# Substitutions in a minibinder against small nuclear ribonucleoprotein E

The target was small nuclear ribonucleoprotein E.

Target sequence: MSGRQQRVMIQPINVIFRHLQQQTRVSLWLYDNVEYRLEGKIIGFDEFMNVTLADAEEVHMNAQKDRKPLGRLLLKGDNITLIQPAM

Starting binder: PGPRATEAEIERILRLVRRLAEEFKRDGVKLSEADFDELERKARKDLEKATAPGAFRAGLKVLARFMAEKDPEIVAFNP

Predicted complex (target, then binder):
Amino acid sequence: MSGRQQRVMIQPINVIFRHLQQQTRVSLWLYDNVEYRLEGKIIGFDEFMNVTLADAEEVHMNAQKDRKPLGRLLLKGDNITLIQPAM
Amino acid sequence: PGPRATEAEIERILRLVRRLAEEFKRDGVKLSEADFDELERKARKDLEKATAPGAFRAGLKVLARFMAEKDPEIVAFNP
């Protein structure tokens, strides 16, 4: 049970924590809108998987649209599809 | 509790899921045609169980899990 249980139970928090420690700029995909993603640095998160971003930008999948600076954001975990490194 | 997703709805969501995975491949993650076939198979399995209102989110959940399995730096959120 060790490998399967460890991955399922702790993997999301461990990866988020790693991004916070490394000050990684990340891209967040949203469940309620696939037309844009949010990019920013993770500066905080909680046990409900809510995530705070600094220097956040709205990045449209239509490359013709400009990035929109958003500053600091709190994102509810239940709207986040996935987090990946921006680079 | 609602009606099950129709085949037309499932096919539309599978096309969306594939398009999103192709954009992810363009970001530098290596995905073979076998990977796309596996993603479609897994997504269809879950979509066939989904209600029509839940099918869109179900497809995105499968995509997120699939990508997190391919790259340890990706976090899938499965609330």

All structures and outcomes here were computed, so each verdict reflects a predicted interface score, not a measured affinity.

## E23V/F77T/P79K

E23V/F77T/P79K left predicted binding about the same. In binder helix 1, V23 traded a salt bridge with target R37 for packing against target W29. On the binder's strand, T77 reached fewer hydrophobic residues than phenylalanine but kept the backbone hydrogen bond to target T81, while K79 formed a salt bridge with target D78. Gains may have offset losses. The starting design was retained.

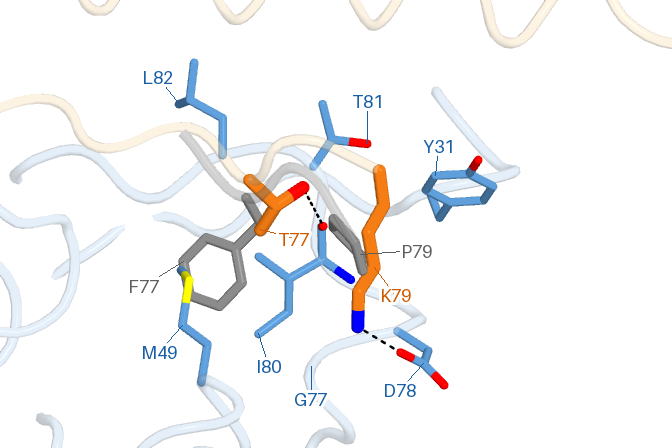
F77T/P79K near target M49, D78 and T81, with old side chains gray, new ones orange and target residues blue. The close-ups each come from a single predicted structure, whose polar contacts are dashed; only those that persist from model to model count as bonds in the text.

## E23L/L60F

With E23L/L60F, the modelled interaction became much weaker. Binder E23 had paired with target R37, and L60 in helix 3 had rested against target Y31. Phenylalanine may have crowded that site, but the mutant could not be placed reliably enough to tell.

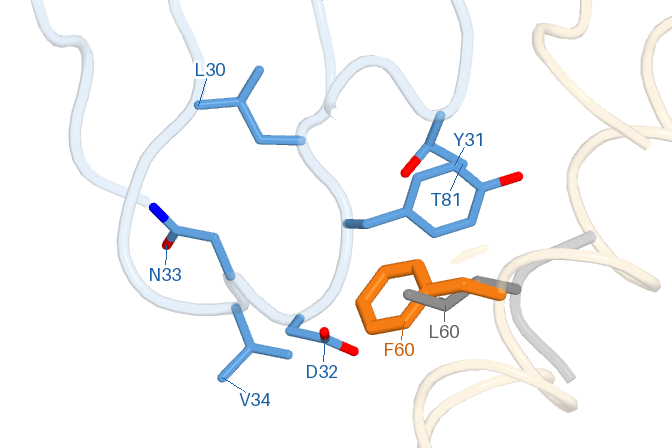
L60F beside target Y31 and V34.

## I74Y/V75F

The I74Y/V75F mutant was predicted to bind far more weakly. Binder I74 had lain against target L82 and Q84, and V75 against target P12, V15 and I16. No dependable complex emerged. Aromatic bulk here might have disturbed the backbone pairing between the binder's strand and target I83.

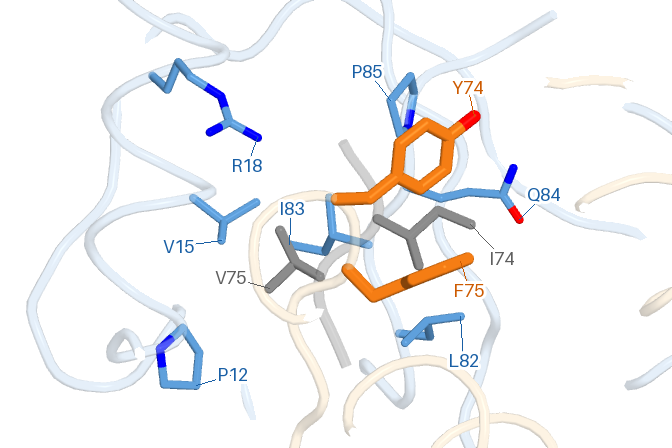
I74Y/V75F among target P12, V15, L82 and Q84.

## E23D/K61A/F77Q

E23D/K61A/F77Q was far inferior by the score. It shortened the acid facing target R37, removed the lysine lying against target Y31, and put a polar amide where phenylalanine had met target M49 and I80. With the resulting arrangement uncertain, no single substitution could be blamed.

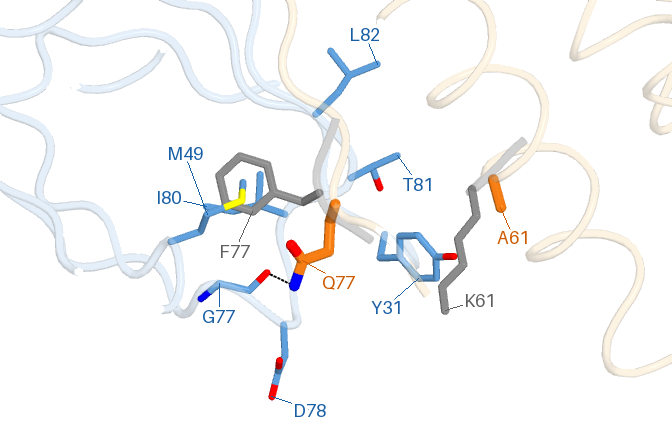
K61A/F77Q near target Y31, M49 and I80.

## L20M/P72R/F77V

Predicted binding was much weaker for L20M/P72R/F77V. Binder L20 had contacted target W29, loop residue P72 had grazed target V15 and R18, and F77 had covered the hydrophobic patch around target I80. Arginine might have repelled target R18, although the new contacts were unresolved.

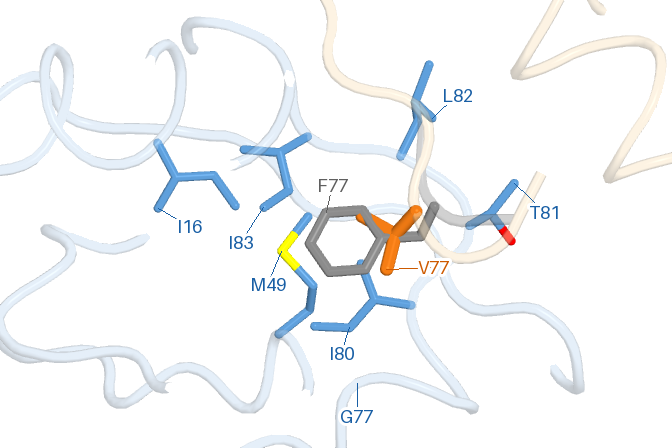
F77V with target I16, M49 and I80.

## P53E/F56Y

P53E/F56Y made little difference to the modelled interaction. In helix 3, position 53 had no lasting target contact either way, while Y56 added a hydrogen bond to the backbone of target Y31. Small gains and losses elsewhere may have balanced out, and the starting design remained the best design so far.

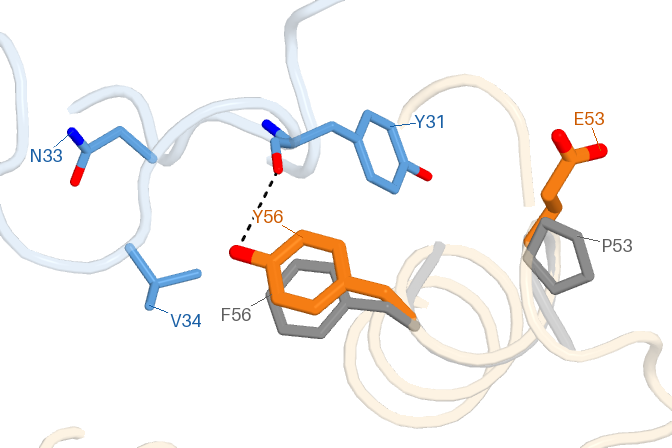
P53E/F56Y with target Y31, N33 and V34.

## E23Y/E73F/A76L

The modelled interaction weakened sharply with E23Y/E73F/A76L. Binder E23 and E73 had formed salt bridges with target R37 and R18, respectively, which uncharged rings cannot reproduce. Leucine also enlarged a strand residue close to target T81 and L82. The mutant's position was uncertain, leaving both lost charge and crowding plausible.

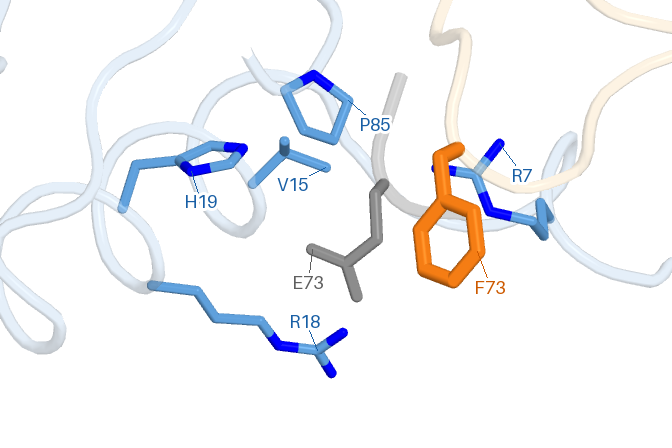
E73F beside target R18, H19 and P85.

## R57M/E73I/F77S

R57M/E73I/F77S was predicted to bind much more weakly. Methionine could not replace the hydrogen bond from binder R57 to the backbone of target D78, isoleucine offered target R18 no charge, and serine had little hydrophobic surface. These losses may have added up, though no trustworthy structure showed how.

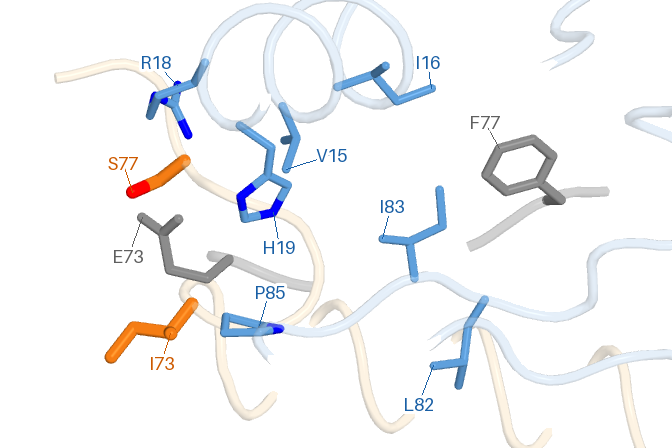
E73I/F77S overlaid on the earlier design's pose, with target I16, R18 and I83.

## R57F/N78Y

By the score, R57F/N78Y was greatly inferior. Binder R57 had both lain against target Y31 and bonded to the backbone of target D78, whereas N78 had only brushed target Y31. Losing arginine's hydrogen bond was one possible cause, but the mutant's contacts could not be established.

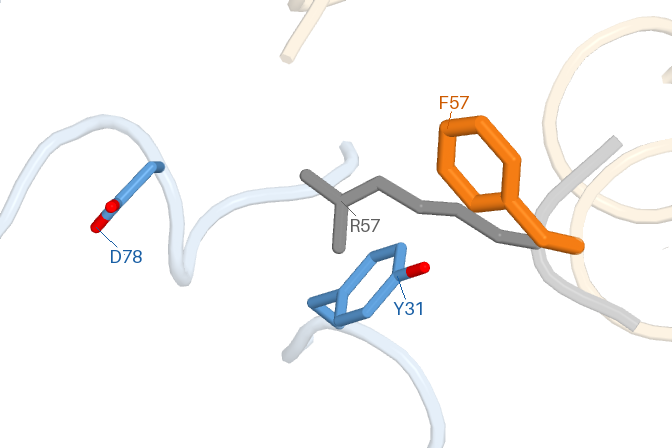
R57F with target Y31 and D78.

## D27Y/A64V

D27Y/A64V made predicted binding far weaker. Binder D27 had supplied a second salt bridge to target R37, and the methyl group of A64 had fitted against target T81 and L82. The complex was poorly defined, but lost charge or a lack of room for branched valine could explain the decline.

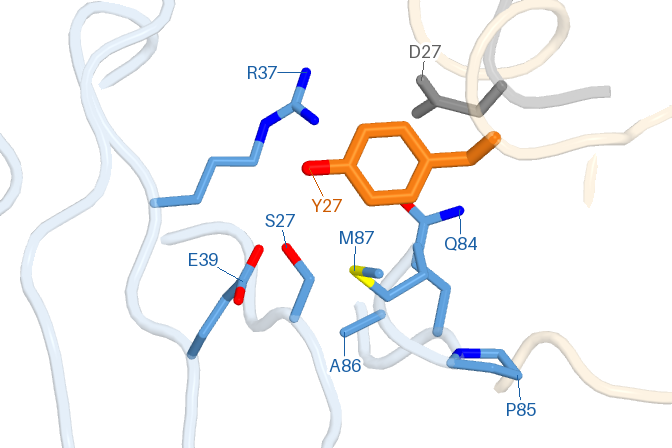
D27Y near target R37 and Q84.

## F56V/A68G

For F56V/A68G, the modelled interaction was much weaker. The contacts did not explain this: binder F56 had only skimmed target Y31 and V34, A68 had no persistent partner, and the mutant lacked a reliable placement. Both replacements may have destabilized helix 3.

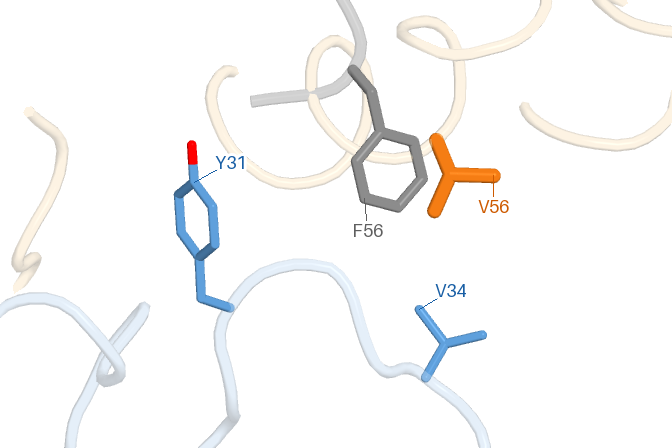
F56V beside target Y31 and V34.

## A68F/P72M

A68F/P72M proved far inferior by the score. Neither original binder residue had much contact with the target, and the new arrangement was uncertain, so contacts offered little explanation. Proline may have helped shape the loop leading into the strand.

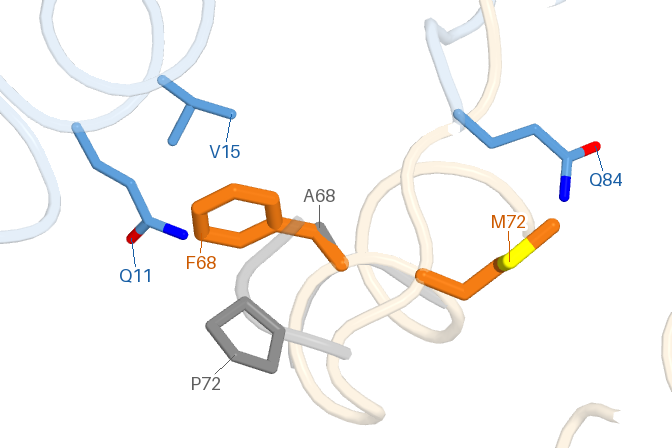
A68F/P72M superimposed on the earlier design's pose, with target Q11, V15 and Q84.

## L63F/A64Y/E73F

Much weaker binding was predicted for L63F/A64Y/E73F. Rings replaced a leucine at the edge of target W29, the alanine against target T81 and L82, and the glutamate paired with target R18. Crowding and a lost salt bridge were plausible causes, without a convincing model to separate them.

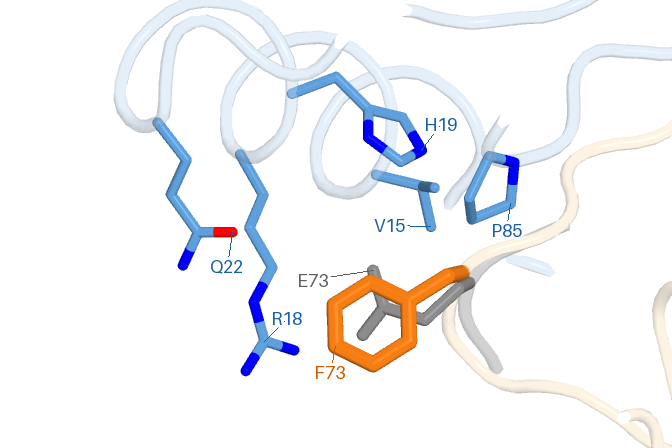
E73F among target V15, R18, H19 and P85.

## F24L/D27E/D37E

F24L/D27E/D37E was predicted to bind more tightly. In helix 1, L24 kept the packing against target W29 but gave up phenylalanine's contact with target Q84. E27, one methylene longer than aspartate, kept the salt bridge to target R37 and added a hydrogen bond to target Q84. Binder position 37, in helix 2, had no lasting contact before or after. The smaller leucine may have made room for the longer acid, although no substitution was tested alone. All three were carried forward in the new best design so far.

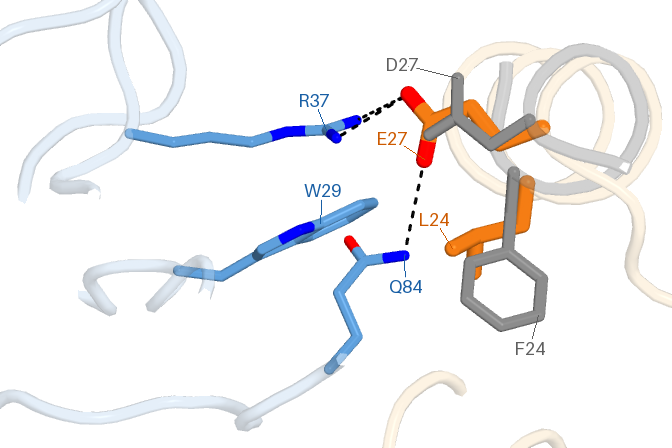
F24L/D27E with target W29, R37 and Q84.

## L24R/A64G/E73K

Against the best design so far, L24R/A64G/E73K was far inferior by the score. It put a charge where leucine had met target W29, removed the methyl group against target T81 and L82, and reversed the charge facing target R18. Repulsion and lost packing seemed likely, though the geometry was unresolved.

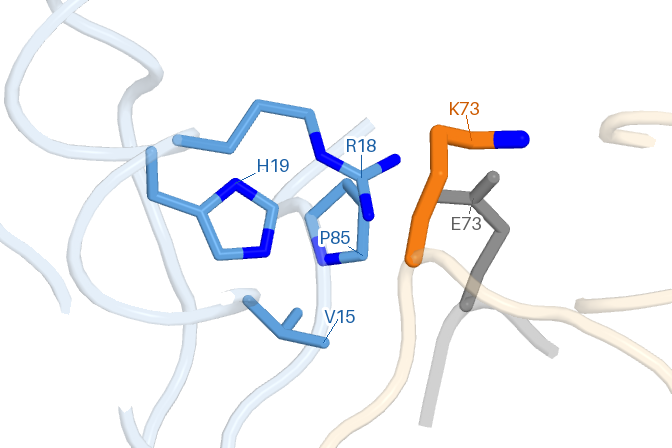
E73K near target R18 and H19.

## L20I/A68L

L20I/A68L greatly weakened the modelled interaction. Binder L20 had leaned on target W29, while A68 had no regular partner. Isoleucine branches closer to the backbone and may have fitted poorly, but without a credible complex its effect could not be separated from that of L68.

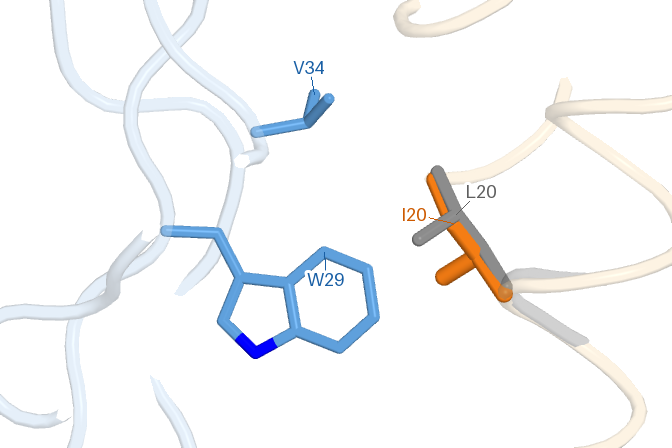
L20I laid over the earlier design's pose, with target W29 and V34.

## L24Y/F77A

Predicted binding was essentially unchanged by L24Y/F77A. Binder Y24 contacted target Q84 instead of W29, and both salt bridges to target R37 disappeared. A77 lost most of the ring's packing but still touched target I80 and paired with the backbone of target T81. New contacts, including binder M67 against target L82, may have compensated. Neither substitution was kept.

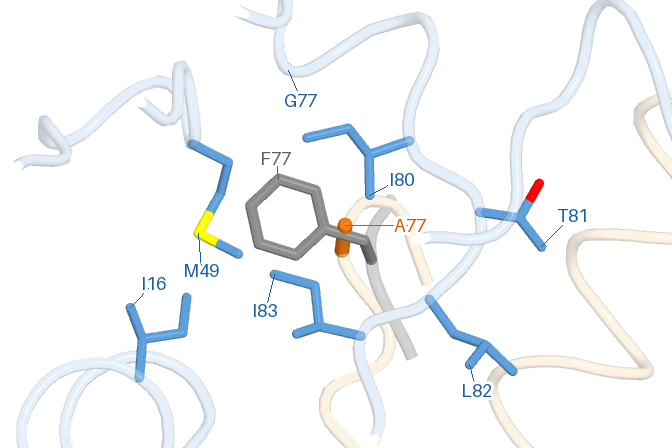
F77A with target M49, I80 and T81.

## F56R/F77I

The modelled interaction became stronger with F56R/F77I. Binder R56 exchanged packing against target V34 for a hydrogen bond to the backbone of target Y31. I77 no longer reached target I16 or V51, but kept both backbone hydrogen bonds and the packing against target M49, G77, I80 and I83. The backbone of binder P72 also gained a hydrogen bond to target R18. The added bonds and isoleucine's preference for strands may each have helped. This mutant became the best design so far.

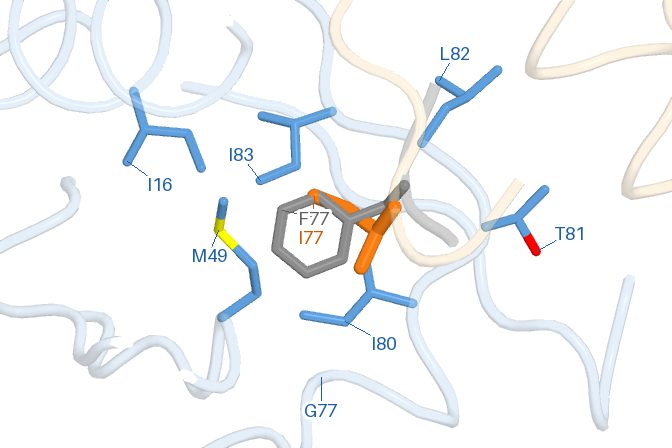
F77I among target M49, G77, I80 and I83.

## E27P/R56Y

E27P/R56Y was predicted to bind more weakly. P27 lost the links to target R37 and Q84, and binder E23 also lost its salt bridge, perhaps because proline distorted helix 1. Y56 only grazed target Y31 and V34, without arginine's hydrogen bond. Both substitutions were discarded.

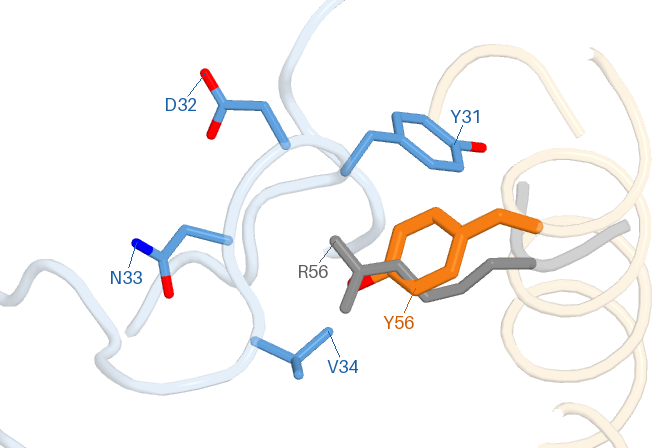
R56Y beside target Y31 and V34.

## The final design: F24L/D27E/D37E/F56R/F77I

The best design overall carried these five substitutions. Its interface was modelled with confidence, and its predicted binding was far stronger than that of the starting design.

Final binder: PGPRATEAEIERILRLVRRLAEELKREGVKLSEADFEELERKARKDLEKATAPGARRAGLKVLARFMAEKDPEIVAINP

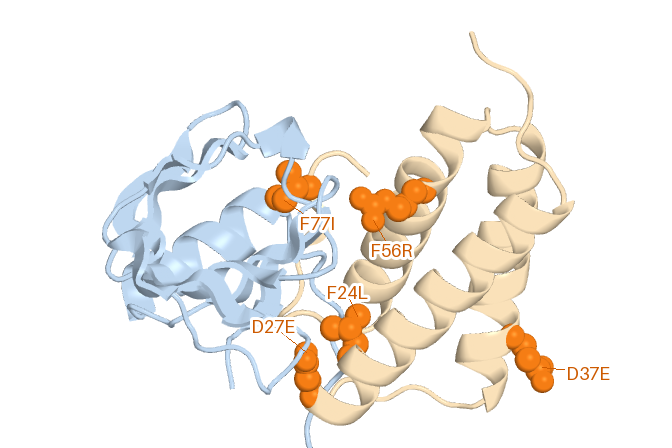
The final complex, with the target pale blue, the binder pale orange and the F24L/D27E/D37E/F56R/F77I side chains as orange spheres.

## What the predictions favored

Along binder helix 1, the predictions favored leucines at 20 and 24 against target W29, and glutamates at 23 and 27 facing target R37, with E27 also reaching target Q84. In helix 3, they favored R57, L60 and K61 around target Y31, hydrogen bonds from arginines 56 and 57 to the target backbone, and a small alanine at 64 against target T81 and L82.

In the binder's loop and strand, the preferred pattern was an acid at 73 for target R18, aliphatic residues at 74, 75 and 77, and backbone pairing with target T81 and I83. Position 77 did not require a ring: threonine and alanine were tolerated in some combinations, although mutants containing valine, serine or glutamine there fared badly.

The predictions argued against aromatic residues at 74 and 75 together, and against proline at 27. Every mutant that replaced binder L20, R57, A64, A68, P72 or E73 was also far inferior by the score. Because substitutions always came in groups, these positions are best treated as ones to preserve first, with their individual contributions still uncertain.